# Designing a minibinder against proteasome chaperone 4

The site we study on proteasome chaperone 4 from Nakaseomyces is made largely of β-strands, with aliphatic side chains and tyrosines lying among charged groups. That poses a chemical problem: a binder must cover nonpolar surface while finding partners for the polar atoms it takes away from water.

Target sequence: MSQIVVDGLLVRVDCDVEDGVKSPISLNLCLSGDEELKSSRLECYYYTIMGRKDDVLGIPLRDTSSDWIRDLARLCATMITKKYNKPCYVTISTVGENNFQASTIPLLAAVKEHVATLVN

Starting design, a helical minibinder of 92 residues: MEEVLAEFLKLLKKVIKYLSENENISLKELRKIASELAEKEAKLDDEAYDLLAKIIEYKQEVYEKADGEFDLEVLLAVFDEYIKELARKIRQ

Predicted complex (target, then binder):
Amino acid sequence: MSQIVVDGLLVRVDCDVEDGVKSPISLNLCLSGDEELKSSRLECYYYTIMGRKDDVLGIPLRDTSSDWIRDLARLCATMITKKYNKPCYVTISTVGENNFQASTIPLLAAVKEHVATLVN
Amino acid sequence: MEEVLAEFLKLLKKVIKYLSENENISLKELRKIASELAEKEAKLDDEAYDLLAKIIEYKQEVYEKADGEFDLEVLLAVFDEYIKELARKIRQ
Repeated sequence: MSQIVVDGLLVRVDCDVEDGVKSPISLNLCLSGDEELKSSRLECYYYTIMGRKDDVLGIPLRDTSSDWIRDLARLCATMITKKYNKPCYVTISTVGENNFQASTIPLLAAVKEHVATLVN
Repeated sequence: MEEVLAEFLKLLKKVIKYLSENENISLKELRKIASELAEKEAKLDDEAYDLLAKIIEYKQEVYEKADGEFDLEVLLAVFDEYIKELARKIRQ
């Protein structure tokens, strides 16, 4: 489990990688605006795969009313599938409120760096 | 090939419905869901995976035409149609 802080938003990152050519990567993000751990709520579950046209294809398996959270999940999943040519499952959960917003580019960069430490 | 894909789609449909009905899902349970999906997905051969990609591409196109306000029940209905078609091919 890893932690990222962007614009005061605490993001706990959990990533699972299994051996195998077709084995998907599972990424779980938990967003918190305060430092206390409470029960989390699942906001978004996003699935991506590599298509035949070298494009990433994705659908939500659970959608959210938060455009920012949905976009974060889609961008993370798309980035991982494109980089590793593997299916990806991204979940985003929140503690407390679900109206979070933060600078997306630094957060994506931190997630990318974390996943890179786990995937050969 | 068709049998493995149909089972994966059935599991995916169950997961989608479960996720729509529950908000308080622990990290442990999320890891279990991902593991079950990954196990069945890993069994797909290249031909089955290509068909899965076409199904998802179709759903992505429908989602974009609905301006991002895609109904979950429509997604499930499309999966049901593909599962039925695969079941027919298996019985032939």

All structures and effects on binding here come from computation, and none from experiment. Each round mutates the best design so far, called the reference, and is compared with it. Mutations are always in the binder.

## 1. Ser20Glu/Ala53Tyr

Should Ser20Glu/Ala53Tyr be made, recognition of the target is predicted to deteriorate. Ser20, in helix 1, grazes target Arg62, but glutamate finds no steady partner despite its opposite charge. In helix 3, Ala53 lies lightly against target Ile49 and Leu57, whereas tyrosine packs on Ile49 only. These contacts do not explain the decline. The starting design remains the reference.

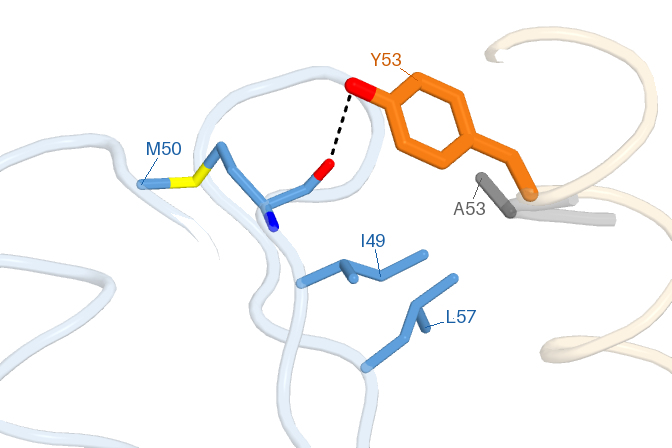
Ala53Tyr with target Ile49, Met50 and Leu57; in close-ups, the old side chain is gray, the new one orange and target residues blue. Dashes in these pictures mark polar contacts in a single prediction; the text follows the consensus of the predictions, so the two can differ.

## 2. Ile16Ala/Ala42Lys

If Ile16Ala/Ala42Lys were made, binding would probably be improved. Ala42, in helix 2, has no steady contact, but the longer lysine forms a salt bridge with target Glu18 and rests against Ser23. In helix 1, trimming Ile16 gives up most of its packing on target Leu61. The new charge pair may outweigh that loss, though neither mutation is tested alone. Both enter the reference.

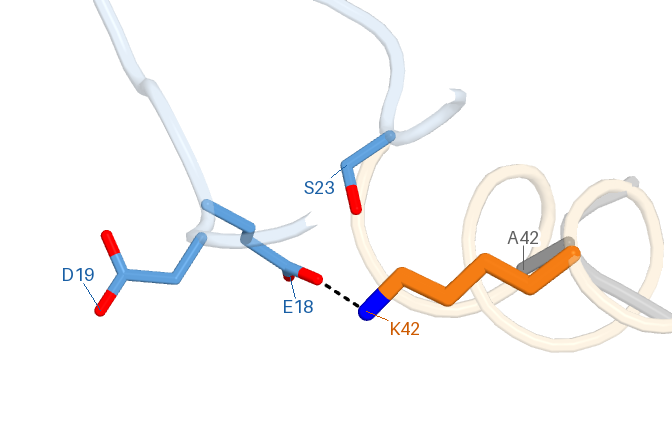
Ala42Lys with target Glu18, Asp19 and Ser23.

## 3. Ala34Thr/Gly68Ile

The predicted effect of Ala34Thr/Gly68Ile on affinity is beneficial. Ala34, in helix 2, only brushes target Ser26. Threonine hydrogen-bonds to target Tyr45 and packs against Tyr89, its hydroxyl and methyl suiting side chains that are both polar and aromatic. Loop residue 68 goes from grazing target Asp63 to no steady contact, so any contribution from it is presumably indirect. Both mutations are carried forward.

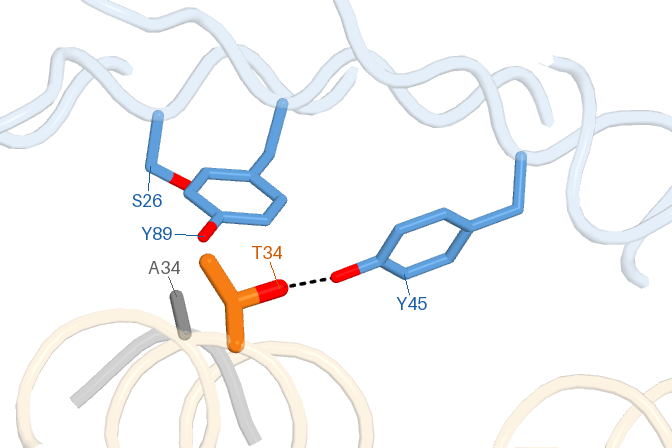
Ala34Thr with target Ser26, Tyr45 and Tyr89.

## 4. Ser20Ala/Lys59Ile

Here's the takeaway for Ser20Ala/Lys59Ile: predicted binding improves. Binder Lys59, in helix 3, lies against the target's Ile59 and hydrogen-bonds to the backbone of Gly58. Isoleucine gives up the bond but keeps the packing, perhaps sparing the cost of burying a charge. Ala20 grazes target Arg62 as serine did, and may help by favoring helix. The pair joins the reference.

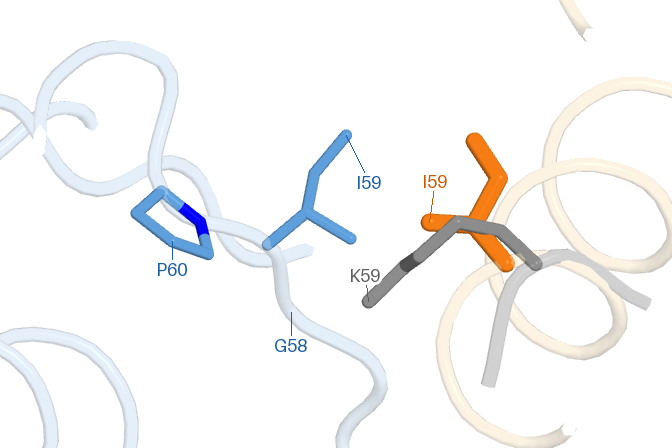
Lys59Ile with target Gly58, Ile59 and Pro60.

## 5. Leu19Gln/Tyr49Phe

With Leu19Gln/Tyr49Phe, we expect recognition of the target to deteriorate. Leu19, in helix 1, nestles among target Leu42, Tyr45, Leu61 and Arg62; glutamine loses Leu61 and brings an amide into largely nonpolar surroundings. In helix 3, Tyr49 packs on target Ile49 and hydrogen-bonds to the Met50 backbone, while phenylalanine meets Pro87 instead. Either change could be responsible, and neither is kept.

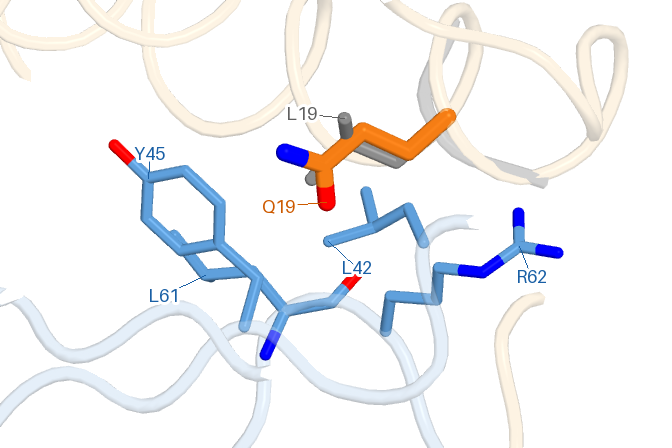
Leu19Gln with target Leu42, Tyr45, Leu61 and Arg62.

## 6. Glu23Pro/Glu69Lys

If Glu23Pro/Glu69Lys were made, binding would probably be about the same. Both positions lie in loops. Proline loses Glu23's salt bridge to target Arg41, yet still packs there and keeps the backbone hydrogen bond with target Leu42. Lys69 leans on target Arg70 as glutamate did, despite the reversed charge. Neither acid appears essential. The reference stands.

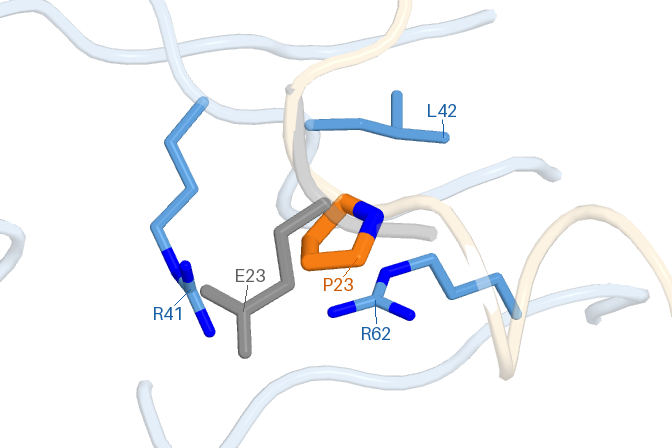
Glu23Pro with target Arg41, Leu42 and Arg62.

## 7. Leu27Gln/Phe70Glu

The computed effect of Leu27Gln/Phe70Glu on affinity is detrimental. In helix 2, residue 27 trades packing on target Asp14 and Asn28 for a hydrogen bond to Ser93. Loop residue Phe70 covers target Pro60, Leu61 and Asp63; glutamate keeps only Pro60 and sets its negative charge near Asp63. Repulsion and lost packing are both plausible causes. We discard the pair.

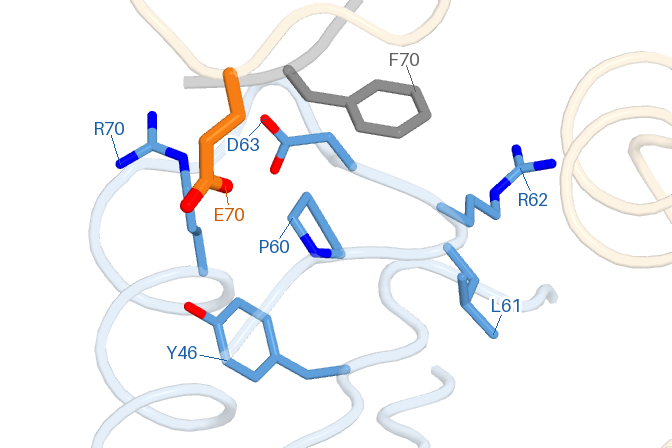
Phe70Glu with target Pro60, Leu61, Asp63 and neighboring residues.

## 8. Gln60Ile/Phe70Ser

The takeaway for Gln60Ile/Phe70Ser is that modelled binding holds steady. Gln60, in helix 3, touches target Leu57 and hydrogen-bonds to the Gly58 backbone; isoleucine exchanges that bond for packing on target Ile59. Ser70 loses target Leu61 but stays against Pro60 and hydrogen-bonds to Asp63. An aromatic ring at 70 thus seems dispensable, at least alongside Ile60. The reference is unchanged.

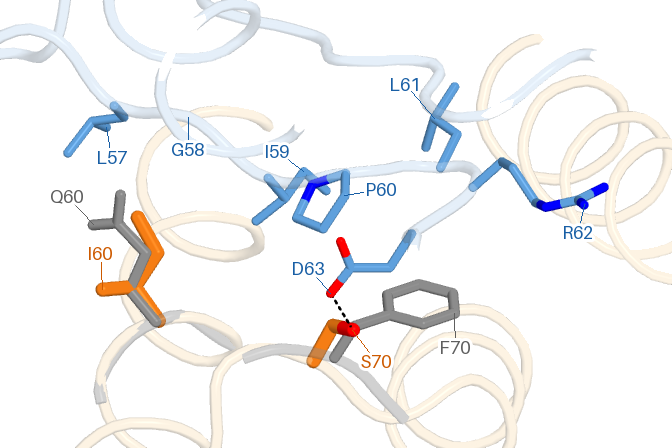
Gln60Ile and Phe70Ser with the target segment from Leu57 to Asp63.

## 9. Arg31His/Glu57Asp

Should Arg31His/Glu57Asp be made, recognition is predicted to continue essentially unaltered. Arg31, in helix 2, forms salt bridges with target Asp14 and Asp16, whereas histidine only hydrogen-bonds to Asp14. In helix 3, the shorter Asp57 still touches target Leu57 but no longer approaches the like charge of Asp55. A loss and a gain may cancel, or both may be small. Neither mutation is adopted.

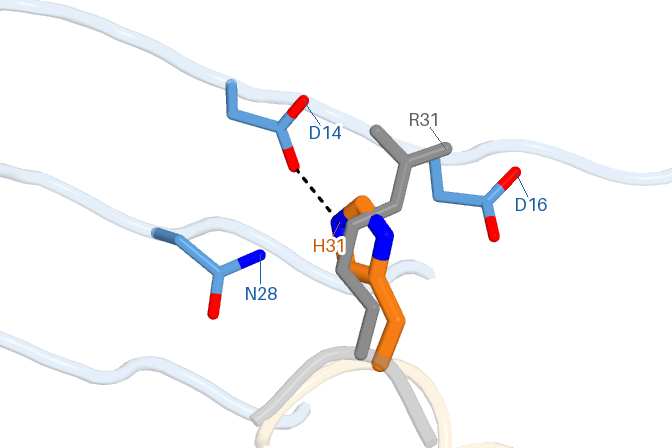
Arg31His with target Asp14, Asp16 and Asn28.

## 10. Asn22Gln/Glu23Asp

If Asn22Gln/Glu23Asp were made, binding would probably be little changed. Loop residue 22 hydrogen-bonds to target Arg62 through its backbone, which glutamine does equally well. Asp23 preserves glutamate's contacts with target Arg41 and Leu42 and adds a salt bridge to Arg62. The extra pairing brings no evident gain, perhaps because water competes for these charges. We keep the reference.

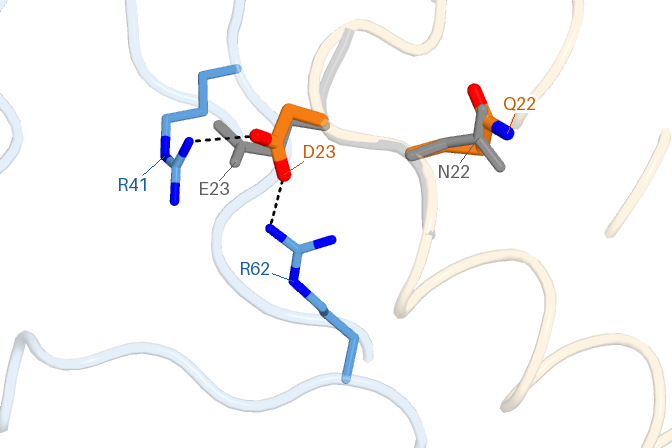
Asn22Gln and Glu23Asp with target Arg41 and Arg62.

## 11. Ala38Ile/Tyr49Trp

For Ala38Ile/Tyr49Trp, no real effect on affinity is expected. In helix 2, isoleucine keeps Ala38's contact with target Pro24 and also reaches Tyr89. Trp49 packs on target Ile49 and Pro87, without tyrosine's hydrogen bond to Met50. That bond therefore looks expendable, which turns suspicion in round 5 toward Leu19Gln. The larger side chains are not retained.

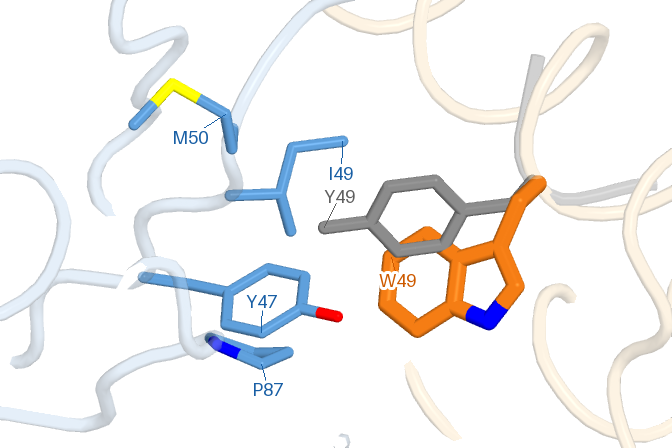
Tyr49Trp with target Tyr47, Ile49, Met50 and Pro87.

## 12. Asp46Gln/Phe79Gln

Here's the takeaway for Asp46Gln/Phe79Gln: predicted binding deteriorates. Asp46, in helix 3, has no steady partner in the reference, while glutamine hydrogen-bonds to target Lys22. Phe79, in helix 4, merely grazes target Ile59, and glutamine loses that touch. The contacts explain little; possibly the phenylalanine supports the binder's own fold. The pair is dropped.

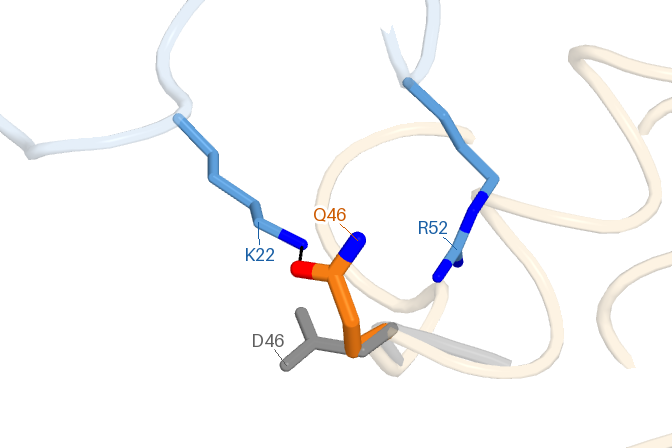
Asp46Gln with target Lys22 and Arg52.

## 13. Glu23Asp/Lys42Gln

With Glu23Asp/Lys42Gln, recognition should continue much as before in the model. This time Asp23 forms its salt bridge with target Arg62 in place of Arg41. Gln42 loses lysine's pairing with target Glu18, but stays against Ser23 and Pro24 and hydrogen-bonds to Ser23. This tempers our reading of round 2: reaching that target loop may matter more than carrying a charge. The reference stays.

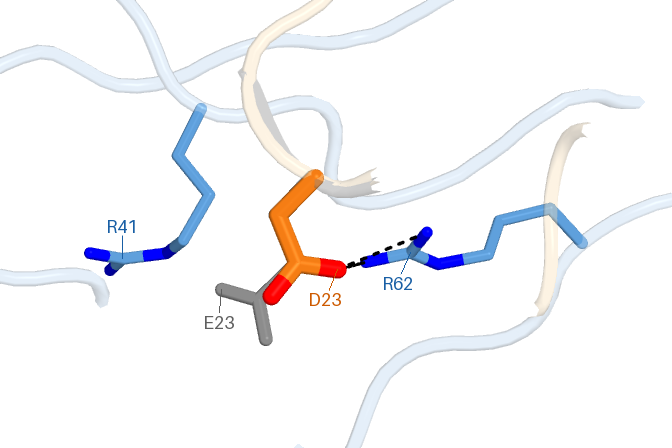
Glu23Asp with target Arg41 and Arg62.

## 14. Leu19Gly/Phe70Asn

If Leu19Gly/Phe70Asn were made, binding would probably be compromised. Gly19 retains the backbone hydrogen bond to target Arg62 but loses all of leucine's packing, and glycine also tends to destabilize helices. Asn70 keeps target Pro60 and Asp63 while losing Leu61. Since serine is tolerated at 70 with the same loss, position 19 is the likelier cause. Neither mutation is kept.

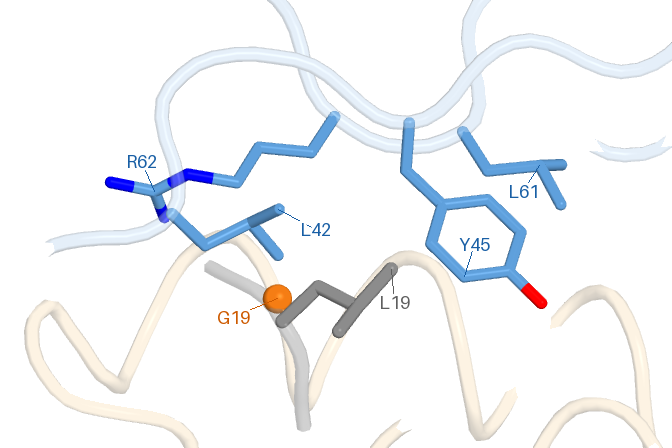
Leu19Gly with target Leu42, Tyr45, Leu61 and Arg62.

## 15. Thr34Asn/Leu37Met

The modelled effect of Thr34Asn/Leu37Met on affinity is negligible. Asn34 preserves the hydrogen bond to target Tyr45 and the contact with Tyr89, and adds packing on Ser26 and Tyr45. One turn along helix 2, methionine keeps Leu37's contact with target Tyr89 but loses Tyr45. Polar-for-polar and nonpolar-for-nonpolar exchanges seem acceptable here. The reference is retained.

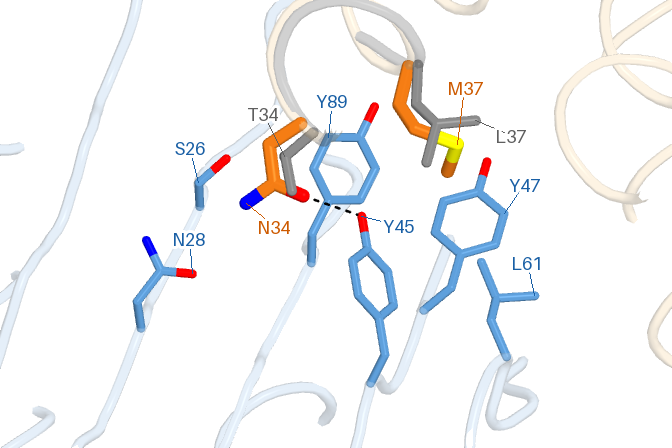
Thr34Asn and Leu37Met with target Ser26, Tyr45, Tyr89 and neighboring residues.

## 16. Leu37Phe/Glu41Ile

The takeaway for Leu37Phe/Glu41Ile is that computed binding deteriorates sharply. Glu41, in helix 2, hydrogen-bonds to target Tyr47 and Tyr89; isoleucine cannot, and touches only Pro87. Phe37 merely skims those tyrosines, losing leucine's packing on Tyr45 and Tyr89. Binder Leu12 and Leu19 also lose target Leu61, suggesting a wider disturbance. The rigid ring and the missing carboxylate may both contribute. We discard both mutations.

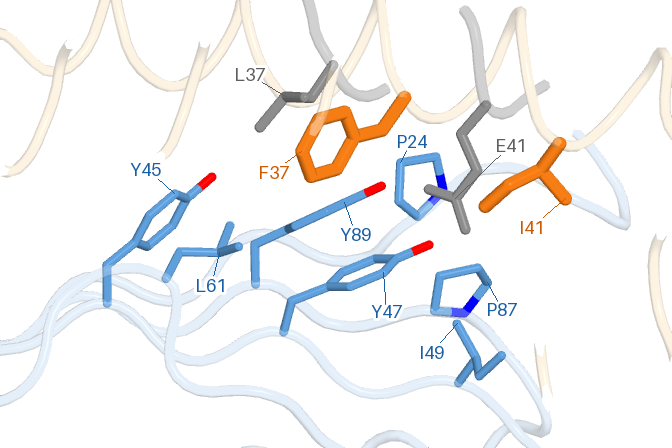
Leu37Phe and Glu41Ile with target Tyr45, Tyr47, Pro87, Tyr89 and neighboring residues.

## 17. Ala16Asp/Arg31Gln

Should Ala16Asp/Arg31Gln be made, recognition is expected to deteriorate. Where Ala16 grazes target Leu61, aspartate presses against it. Gln31 replaces the salt bridges to target Asp14 and Asp16 with a hydrogen bond to Asp14. Histidine does the same in round 9 without evident harm, so the charge placed against leucine is the stronger suspect. The pair is not carried forward.

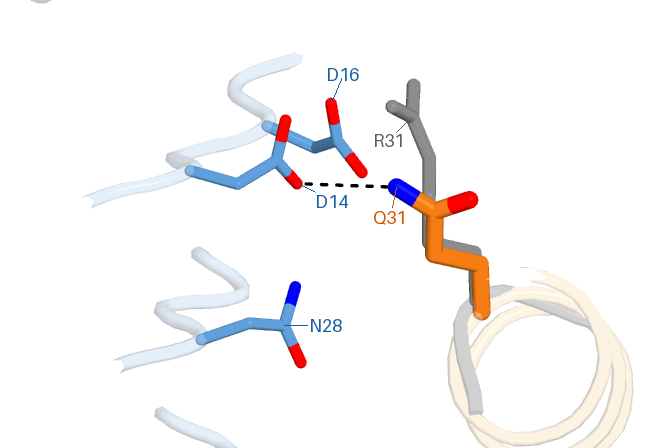
Arg31Gln with target Asp14, Asp16 and Asn28.

## 18. Leu19Asp/Phe70Trp

If Leu19Asp/Phe70Trp were made, binding would probably be severely compromised. Asp19 keeps only target Arg62, abandoning Leu42, Tyr45 and Leu61, and the backbone hydrogen bonds of binder residues 22 and 23 disappear. Trp70 loses target Leu61 but keeps Pro60 and Asp63, and hydrogen-bonds to the Pro60 backbone. A carboxylate in leucine's nonpolar seat plausibly does the damage, though tryptophan's bulk may contribute. The reference stands.

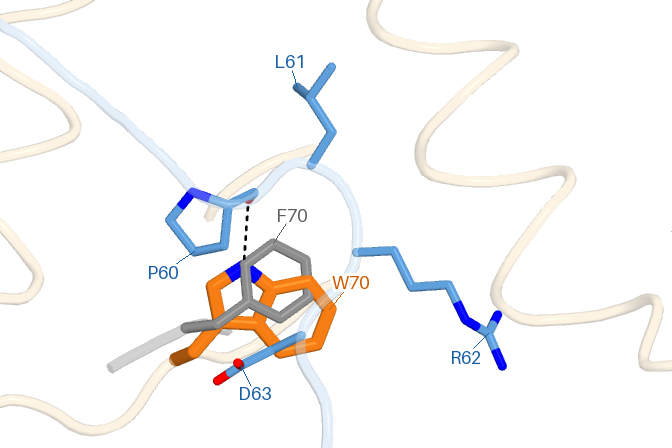
Phe70Trp with target Pro60, Leu61, Arg62 and Asp63.

## 19. Asp45Glu/Phe70His

From Asp45Glu/Phe70His, we expect no appreciable effect on affinity. Loop residue 45 goes from brushing target Lys22 to having no steady contact. His70 loses target Leu61, stays against Pro60 and Asp63, and hydrogen-bonds to the Pro60 backbone. These are the contacts tryptophan makes, which again points to Asp19 in round 18. Neither mutation is adopted.

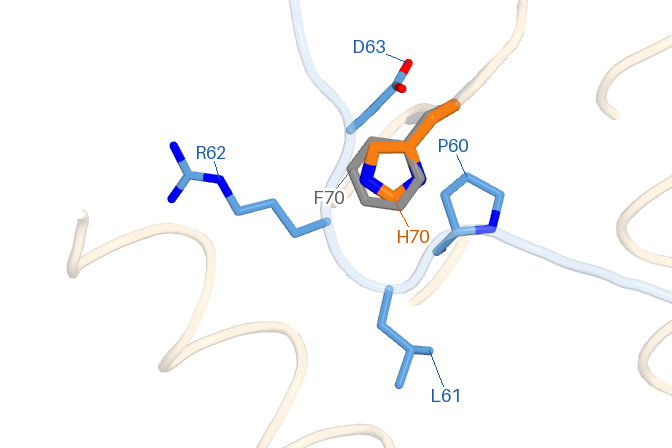
Phe70His with target Pro60, Leu61, Arg62 and Asp63.

## What this target wants from a binder

The best design is the reference from round 4, carrying Ile16Ala/Ser20Ala/Ala34Thr/Ala42Lys/Lys59Ile/Gly68Ile. It is predicted to bind far better than the start, and its modelled interface is a confident one.

Final sequence: MEEVLAEFLKLLKKVAKYLAENENISLKELRKITSELAEKEKKLDDEAYDLLAKIIEYIQEVYEKADIEFDLEVLLAVFDEYIKELARKIRQ

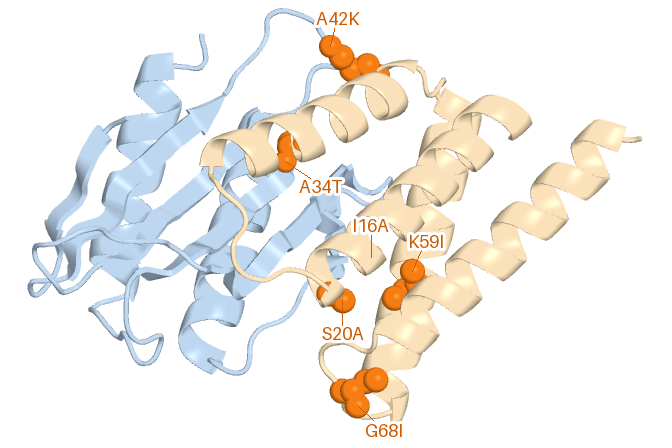
The final complex, with the target pale blue, the binder pale orange and side chains that differ from the start as orange spheres.

Because mutations come in pairs, preferences at single positions are inferences. The predictions favor leucine at binder position 19, seated among target Leu42, Tyr45, Leu61 and Arg62; every variant replacing it fares worse. Facing the target's tyrosines, they favor threonine or asparagine at 34, leucine or methionine at 37, and glutamate at 41 to accept hydrogen bonds.

In helix 3, the favored design lays Ile56 and Ile59 against the target strand from Leu57 to Ile59, with an aromatic residue at 49 over target Ile49. Position 42 suits a long polar side chain that reaches target Ser23 and Pro24. The binder loop at 22 and 23 holds on through backbone hydrogen bonds and accepts several side chains, while the salt bridges from 23, 31 and 42 each appear replaceable. Position 70 accepts phenylalanine, histidine or serine against target Pro60.

The predictions disfavor glycine or polar residues at 19, acids beside target Leu61 or Asp63, and above all Leu19Asp/Phe70Trp and Leu37Phe/Glu41Ile. They favor keeping the nonpolar patches covered and the target's tyrosine hydroxyls paired.